# Mutating an antibody Fv against a Variovorax DUF4164 family protein

The target is a DUF4164 family protein from unclassified Variovorax.

Target sequence: MTQTSTAGSEDATPLEEALAKNVDATEEVRRTADELAIVRAVLDKVPDGAPPEDIELAAERAEELEGGLSSAAEKLDEVNDTLAEELKARGTTNG

Starting Fv, numbered sequentially along each chain: VH: QVHLQQSGAELMKPGASVKISCKATGYTLDYTIIEWVKQRPGHGLEWLGEIIPAVDKTHYNEKFKGKATFTTDTSSNTAYMQLSSLTSEDSAVYYCSRTHFNGRVYYWGQGTSVTVSS VL: DIVMTQATPSIPVTPGESVSISCRSNKSLKGLFGPIFLYWFLQRPGQSPRLLIFRVSDRASGVPDRFSGSGSGTAFTLRISRVEAADVGIYFCLQSTLGSGTFGAGTKLELK

The predicted pose of the binder on its target:
């Protein structure tokens, strides 16, 4: 008995895609936290005369990181939408 | 002016350990990222990992975990890399590099040659 | 793990020609955060690498404007207009963020 599975292509399910997005967002948030700690290290040196260019570069990076956090939140909103749709589907199945 | 001065060439026996220094001048290591890079003929540049003093974190390329160990001494503004259990495959030029977390600069030391006798 | 591929190991050139050197990643380097930390270096024999381009397209200090970088996502290009004899050497791309770093294998630019 031979069995051919041309419909057996395994595409990512909505939940698998949501998990991948969540993993990506989590990792980028962790990197953001580490970079903000470096920004804080620069700011901690301001009373000791940190060079103005180091302060300016840290401020530039902090602004970029704020934008990055906004983008992570948008990705997590997509994850939440997927989870809400999945819960709704299961609620209709259970009646 | 940023300058990274590495320690001199090393001739080592198999099984020994070696410690390479990377002294920074013109910039503090306190809020920089120090990376280490290996170069053998025919293998290009291999990223060994990084040490980030401000957050007290060290990241190693998985291939080099257990081989390389990174430290810093903030009082002397010097980064170190130790290579353990040396073999002939560890014969290479090793670079330290400094980058700003902003991603706008990337400075290199002059390189340190390590030769492990067969 | 991110892999950086420079598919062309060597490019022969005649002075005055323009050349493009390619670098591809197996995963998008565009994360959730703004810039892509993609670098280009030139290494001449017996010397340390020299930074040419950072953040995909920005020239490092002292780098002539005949060097330009471009790309997005997974595909990146270094273009050298009007190649000079001093431009020979090996060109490496690097992706590097906190906790991650990968060099391409290099592309040698040689005269003839």

All structures and outcomes here are computed predictions, not laboratory measurements.

## 1. Heavy-chain H100P + light-chain F33L + P35I

This mutant is predicted to bind far more weakly than the starting design, our first baseline. In the baseline, heavy-chain H100 rests on target L57, light-chain F33 on target E28, T32 and G68, and light-chain P35 on target E64. The mutant cannot be placed reliably, so we have no new contacts to compare and no single mutation to blame.

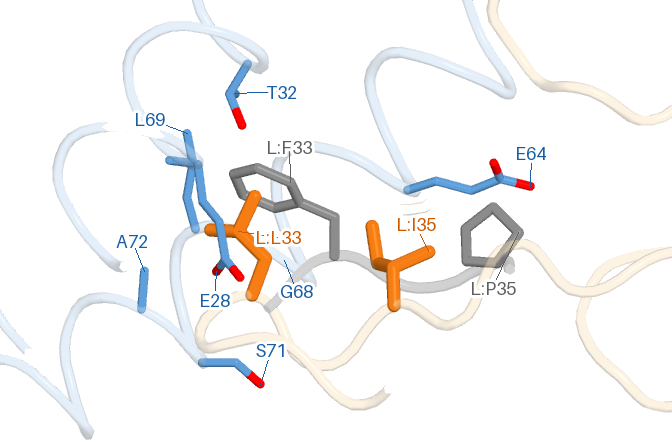
Light-chain F33L + P35I near target E28, T32, E64 and G68, with old side chains gray, new ones orange and target residues blue. Dashes in these pictures mark polar contacts in a single prediction; the discussion ignores those that don't recur across predictions.

## 2. Heavy-chain I52M + light-chain F37S + R55E

The predicted effect is negative. Heavy-chain M52 keeps target I38 and adds D34, but light-chain S37 loses the phenylalanine's packing against target R61. Light-chain E55 replaces a salt bridge to target E64 with a pairing of like charges. Either light-chain mutation could account for the decline.

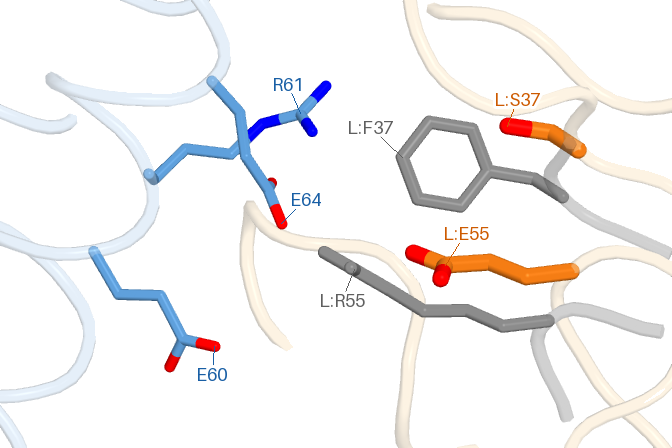
Light-chain R55E + F37S beside target E60, R61 and E64.

## 3. Heavy-chain Y31D

Predicted binding is essentially unchanged, and the baseline stays. The tyrosine lies against target V42, K45 and D54; the aspartate touches target A41 and V42 and forms a salt bridge with K45. Heavy-chain Y27 also loses its hydrogen bond to target D54, so gains and losses may cancel.

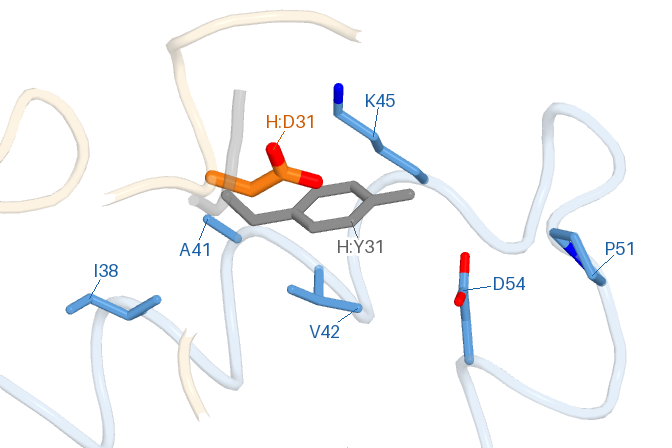
Heavy-chain Y31D with target A41, V42, K45 and D54.

## 4. Heavy-chain D30E + light-chain G31R + F37L

Together these mutations are predicted to weaken binding. Heavy-chain E30 gives up the salt bridge to target K45, and light-chain L37 no longer holds target R61. Light-chain R31 gains a salt bridge to target E35, although it approaches the positive target R61. The losses seem to outweigh the gain.

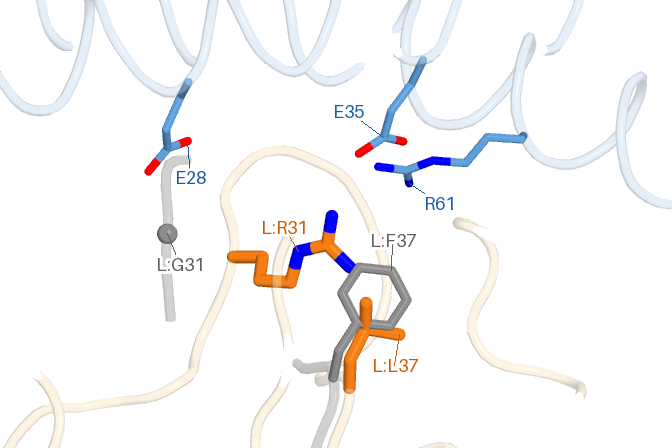
Light-chain G31R + F37L near target E28, E35 and R61.

## 5. Light-chain R55D

This mutation alone is predicted to weaken binding greatly. The baseline arginine forms a salt bridge with target E64, despite lying near target R61. The mutant has no dependable pose, but a likely explanation is that aspartate turns attraction to target E64 into repulsion, consistent with mutant 2.

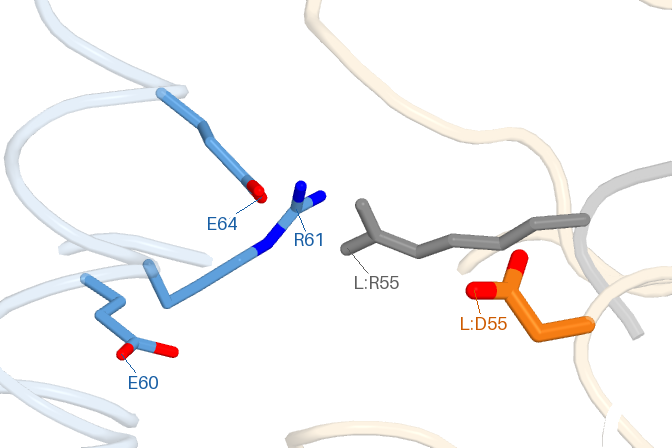
Light-chain R55D with target E60, R61 and E64.

## 6. Light-chain G31R

The predicted effect is positive, and this mutant becomes the baseline. Glycine only grazes target E28, whereas arginine forms salt bridges with target E28 and E35 and packs against target R31. Reaching these acids apparently outweighs the nearby positive charges of target R31 and R61. Mutant 4's decline therefore probably involves its other mutations.

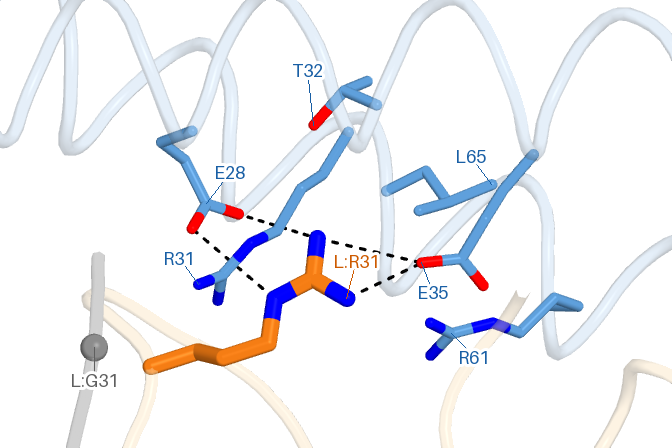
Light-chain G31R among target E28, R31, E35 and R61.

## 7. Heavy-chain V55F + light-chain F33T + F37E

Against the new baseline, the predicted effect is strongly negative. Beforehand, heavy-chain V55 touches target I38, light-chain F33 covers target E64, G67 and G68, and light-chain F37 meets target R61. No reliable pose emerges for the mutant. Removing both light-chain rings may be costly, as may enlarging the valine.

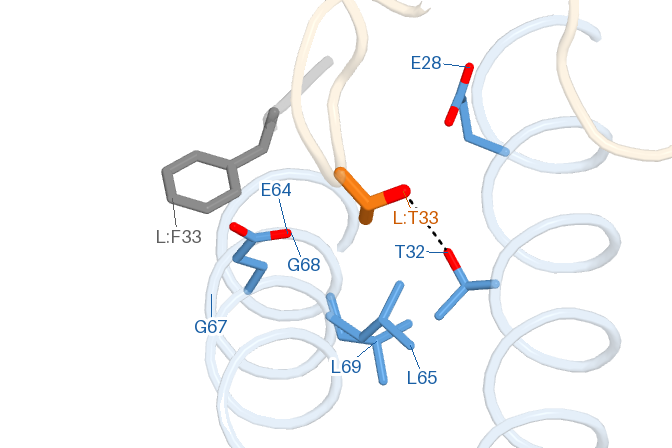
Light-chain F33T near target E64, G67 and G68.

## 8. Heavy-chain A54P + light-chain P35A + L98N

Binding is predicted to weaken sharply. Heavy-chain P54 settles against target A41, but light-chain A35 loses target E64. Light-chain N98 touches target R31 in place of the leucine's D34 and I38. Lost nonpolar packing is a plausible cause, although the mutations cannot be judged separately.

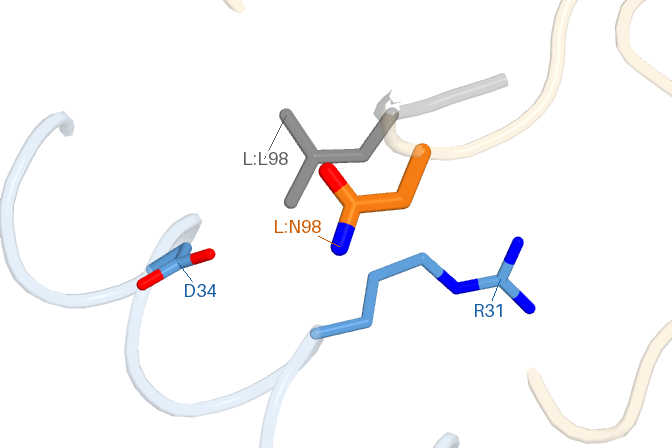
Light-chain L98N near target R31 and D34, with the old binder overlaid on the new pose.

## 9. Heavy-chain I52L + N102L + light-chain L98N

This combination has a large negative predicted effect. Heavy-chain L52 scarcely reaches target I38, and heavy-chain L102 loses the asparagine's hydrogen bond to the target L57 backbone. Light-chain N98 leaves target D34 and I38 for E27. The whole pose shifts, perhaps because its hold on target I38 loosens.

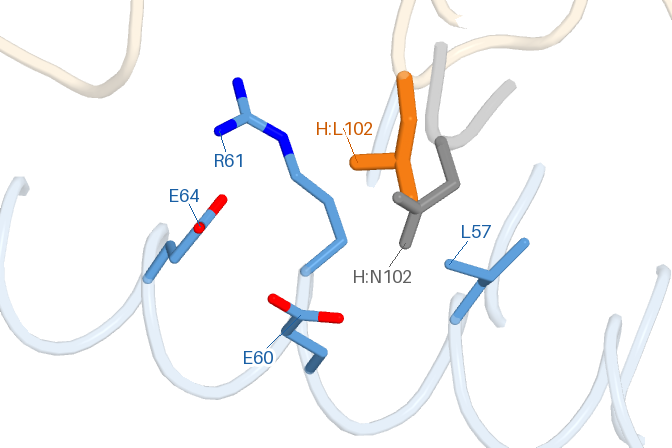
Heavy-chain N102L with target L57, E60 and R61.

## 10. Light-chain L32F + F33D + F37M

These mutations are predicted to weaken binding. Light-chain F32 retains target E28 and S71, while light-chain M37 only brushes target R61. Light-chain D33 abandons the surface at target G67 and G68, forming a salt bridge with target R61 near the like-charged E35. Light-chain R31 also loses its bridge to target E28. The new ion pair may not repay these costs.

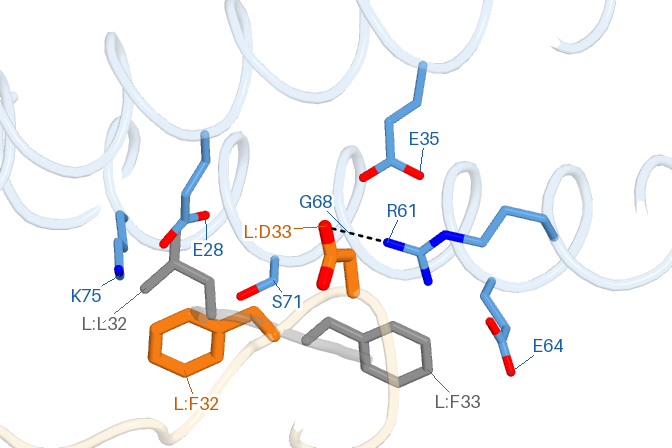
Light-chain L32F + F33D among target E28, E35, R61 and S71.

## 11. Light-chain G34L

On this baseline, the predicted effect is negative. Glycine makes no stable contact, whereas leucine packs against target E64, L65 and G68. However, light-chain F33 loses target E64 and G67, and heavy-chain N102 loses its hydrogen bond to the target L57 backbone. Here the added bulk may come at the expense of existing contacts.

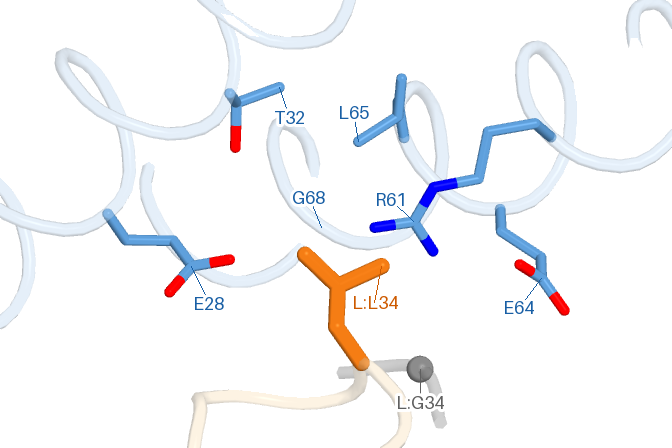
Light-chain G34L beside target E64, L65 and G68.

## 12. Heavy-chain N102Y

Tyrosine here is predicted to weaken binding. It packs against target L57, A58 and R61 but lacks the asparagine's hydrogen bond to the L57 backbone. Heavy-chain H100 also loses target L57. A small polar side chain seems better suited to this site, which fits mutant 9.

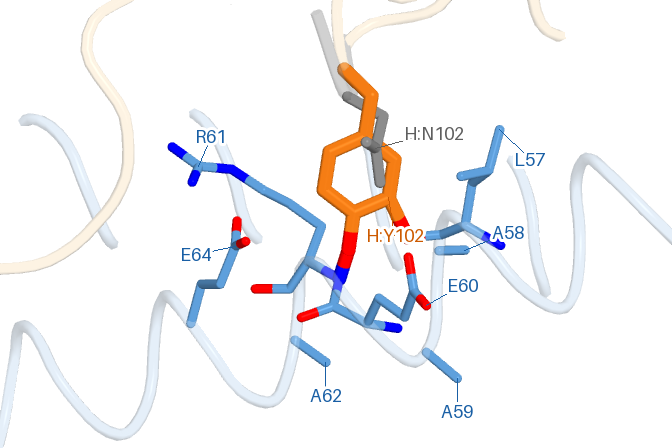
Heavy-chain N102Y with target L57, A58 and R61.

## 13. Heavy-chain Y27F + H100S + light-chain G34L

This mutant is predicted to strengthen binding, and all three mutations join light-chain G31R in the baseline. Heavy-chain F27, lacking the hydroxyl, loses its hydrogen bond to target D54. The smaller heavy-chain S100 still touches target L57, and light-chain L34 packs against target E64 and L65.

Elsewhere, heavy-chain R98 gains a salt bridge to target E53, and some heavy-chain packing moves from target I38 to A41 and V42. Since light-chain G34L alone is unfavorable, one or both heavy-chain mutations may let the interface settle differently.

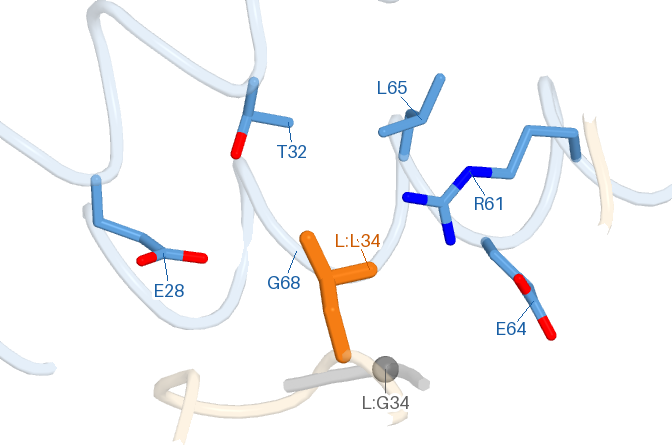
Light-chain G34L near target R61, E64 and L65.

## 14. Light-chain F37Y

Relative to the updated baseline, the predicted effect is negative. Tyrosine keeps the ring's packing against target R61 and adds hydrogen bonds to target R61 and E64, while heavy-chain N102 loses target R61. The contacts do not clearly explain the result; stripping water from the hydroxyl might cost more than its bonds return.

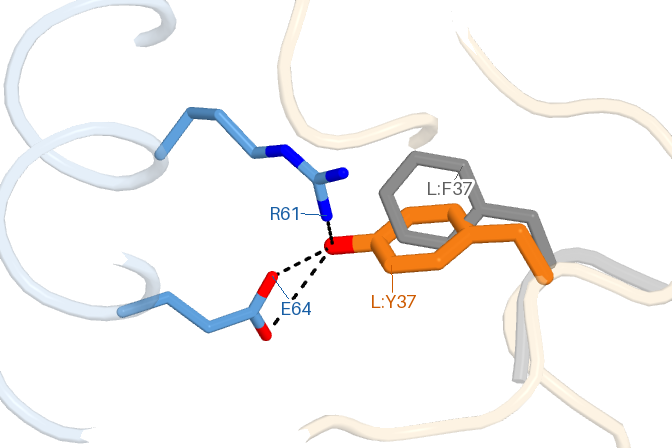
Light-chain F37Y with target R61 and E64.

## 15. Heavy-chain G26D + Y31V + light-chain F37Y

Predicted binding weakens greatly. Heavy-chain D26, like the glycine, stays out of stable contact, and light-chain Y37 hydrogen-bonds to target R61. Heavy-chain V31 touches target V42 and K45 but loses the tyrosine's hydrogen bond to the K45 backbone and its packing against target P47, P52 and I55. The pose shifts, suggesting that this tyrosine serves as an anchor, though its role is not isolated.

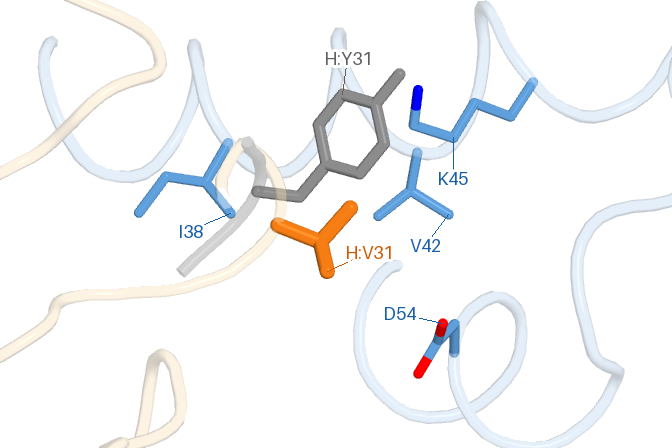
Heavy-chain Y31V near target V42 and K45, with the old binder overlaid on the new pose.

## 16. Heavy-chain L29I

The predicted effect is roughly neutral, so the baseline is kept. Neither leucine nor isoleucine makes a lasting contact with the target, which probably explains why this conservative swap matters little.

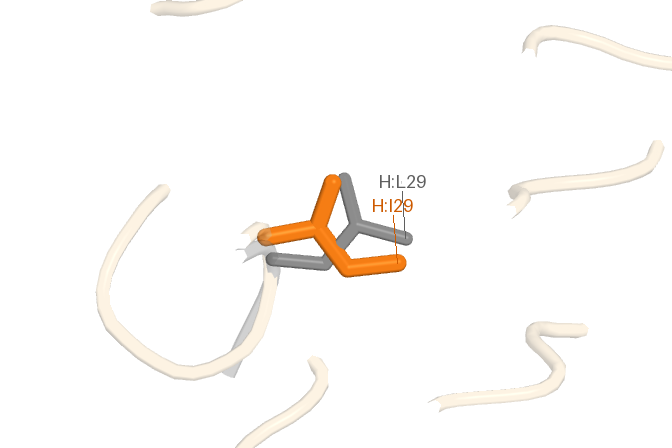
Heavy-chain L29I, with no target residue close enough to draw.

## 17. Light-chain R31K

This mutation is predicted to weaken binding severely. Lysine still touches target E28 but loses the arginine's salt bridge to it and its packing against target R31. Heavy-chain R98 also loses its bridge to target E53. Positive charge alone appears insufficient: arginine's longer reach and flat guanidinium group may both matter.

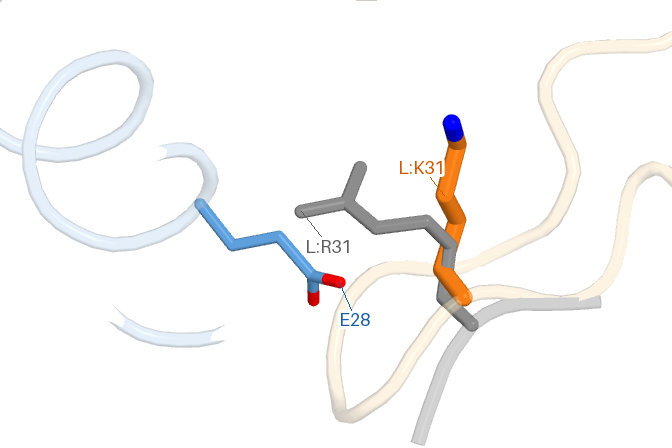
Light-chain R31K beside target E28, with the old binder overlaid on the new pose.

## 18. Light-chain L34G

Restoring glycine has a negative predicted effect. Packing against target E64 and L65 disappears, and heavy-chain N102 loses target R61. Leucine thus helps in this background although it hurts in mutant 11, so its value appears to depend on heavy-chain Y27F, H100S or both.

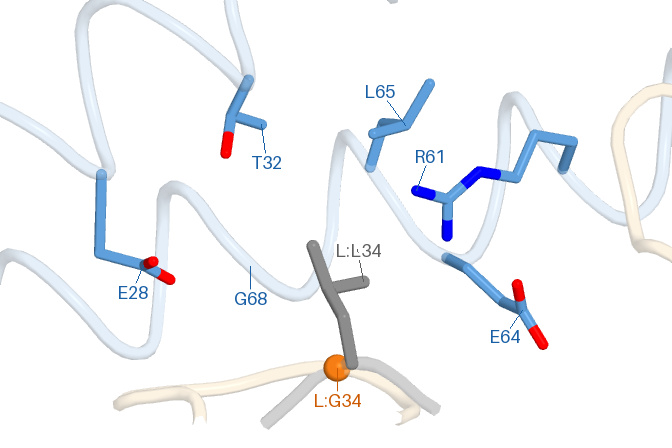
Light-chain L34G with target E64, L65 and G68.

## The final design and what the target wants

The best design is mutant 13, carrying heavy-chain Y27F + H100S and light-chain G31R + G34L. It is predicted to bind far more strongly than the starting Fv, with moderate confidence in the modelled interface.

Final sequence: VH: QVHLQQSGAELMKPGASVKISCKATGFTLDYTIIEWVKQRPGHGLEWLGEIIPAVDKTHYNEKFKGKATFTTDTSSNTAYMQLSSLTSEDSAVYYCSRTSFNGRVYYWGQGTSVTVSS VL: DIVMTQATPSIPVTPGESVSISCRSNKSLKRLFLPIFLYWFLQRPGQSPRLLIFRVSDRASGVPDRFSGSGSGTAFTLRISRVEAADVGIYFCLQSTLGSGTFGAGTKLELK

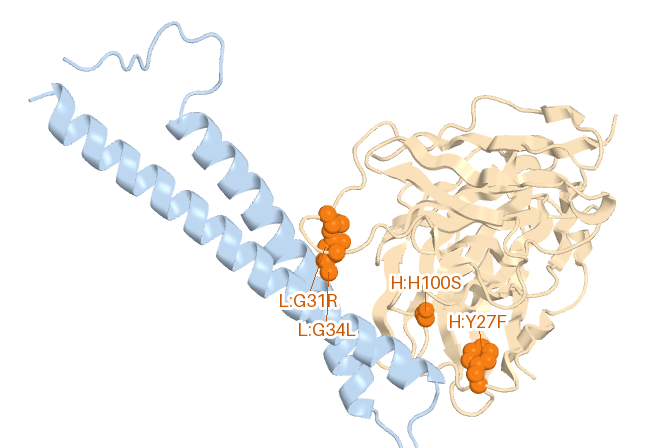
The whole final complex, with the target pale blue, the binder pale orange and side chains that differ from the start as orange spheres.

The predictions favor arginines facing the acidic residues of this largely helical site. Light-chain R31 pairs with target E28, and light-chain R55 with target E64; single mutations support both. Heavy-chain R98 pairs with target E53 and D54, though it is not tested directly.

Between these charges, the predictions favor nonpolar packing: phenylalanine at light-chain 37 against target R61, and leucine at light-chain 34 against target E64 and L65 when heavy-chain F27 and S100 accompany it. The model also places heavy-chain F101 against target V39, V42, A58 and R61, and light-chain L98 against target E35 and I38. Heavy-chain Y31 covers target K45, P47, P52 and I55, although aspartate is tolerated there in the starting design. At heavy-chain 102, the preference is for small, polar asparagine, which hydrogen-bonds to target E60 in the final complex.

The predictions argue against an acid at light-chain 55, lysine at light-chain 31, and tyrosine at light-chain 37 or heavy-chain 102. Replacing light-chain F33, P35 or L98 also looks risky, though that evidence comes only from combined mutations. Added contacts alone do not ensure stronger predicted binding, so each side chain needs judging in the background that will carry it.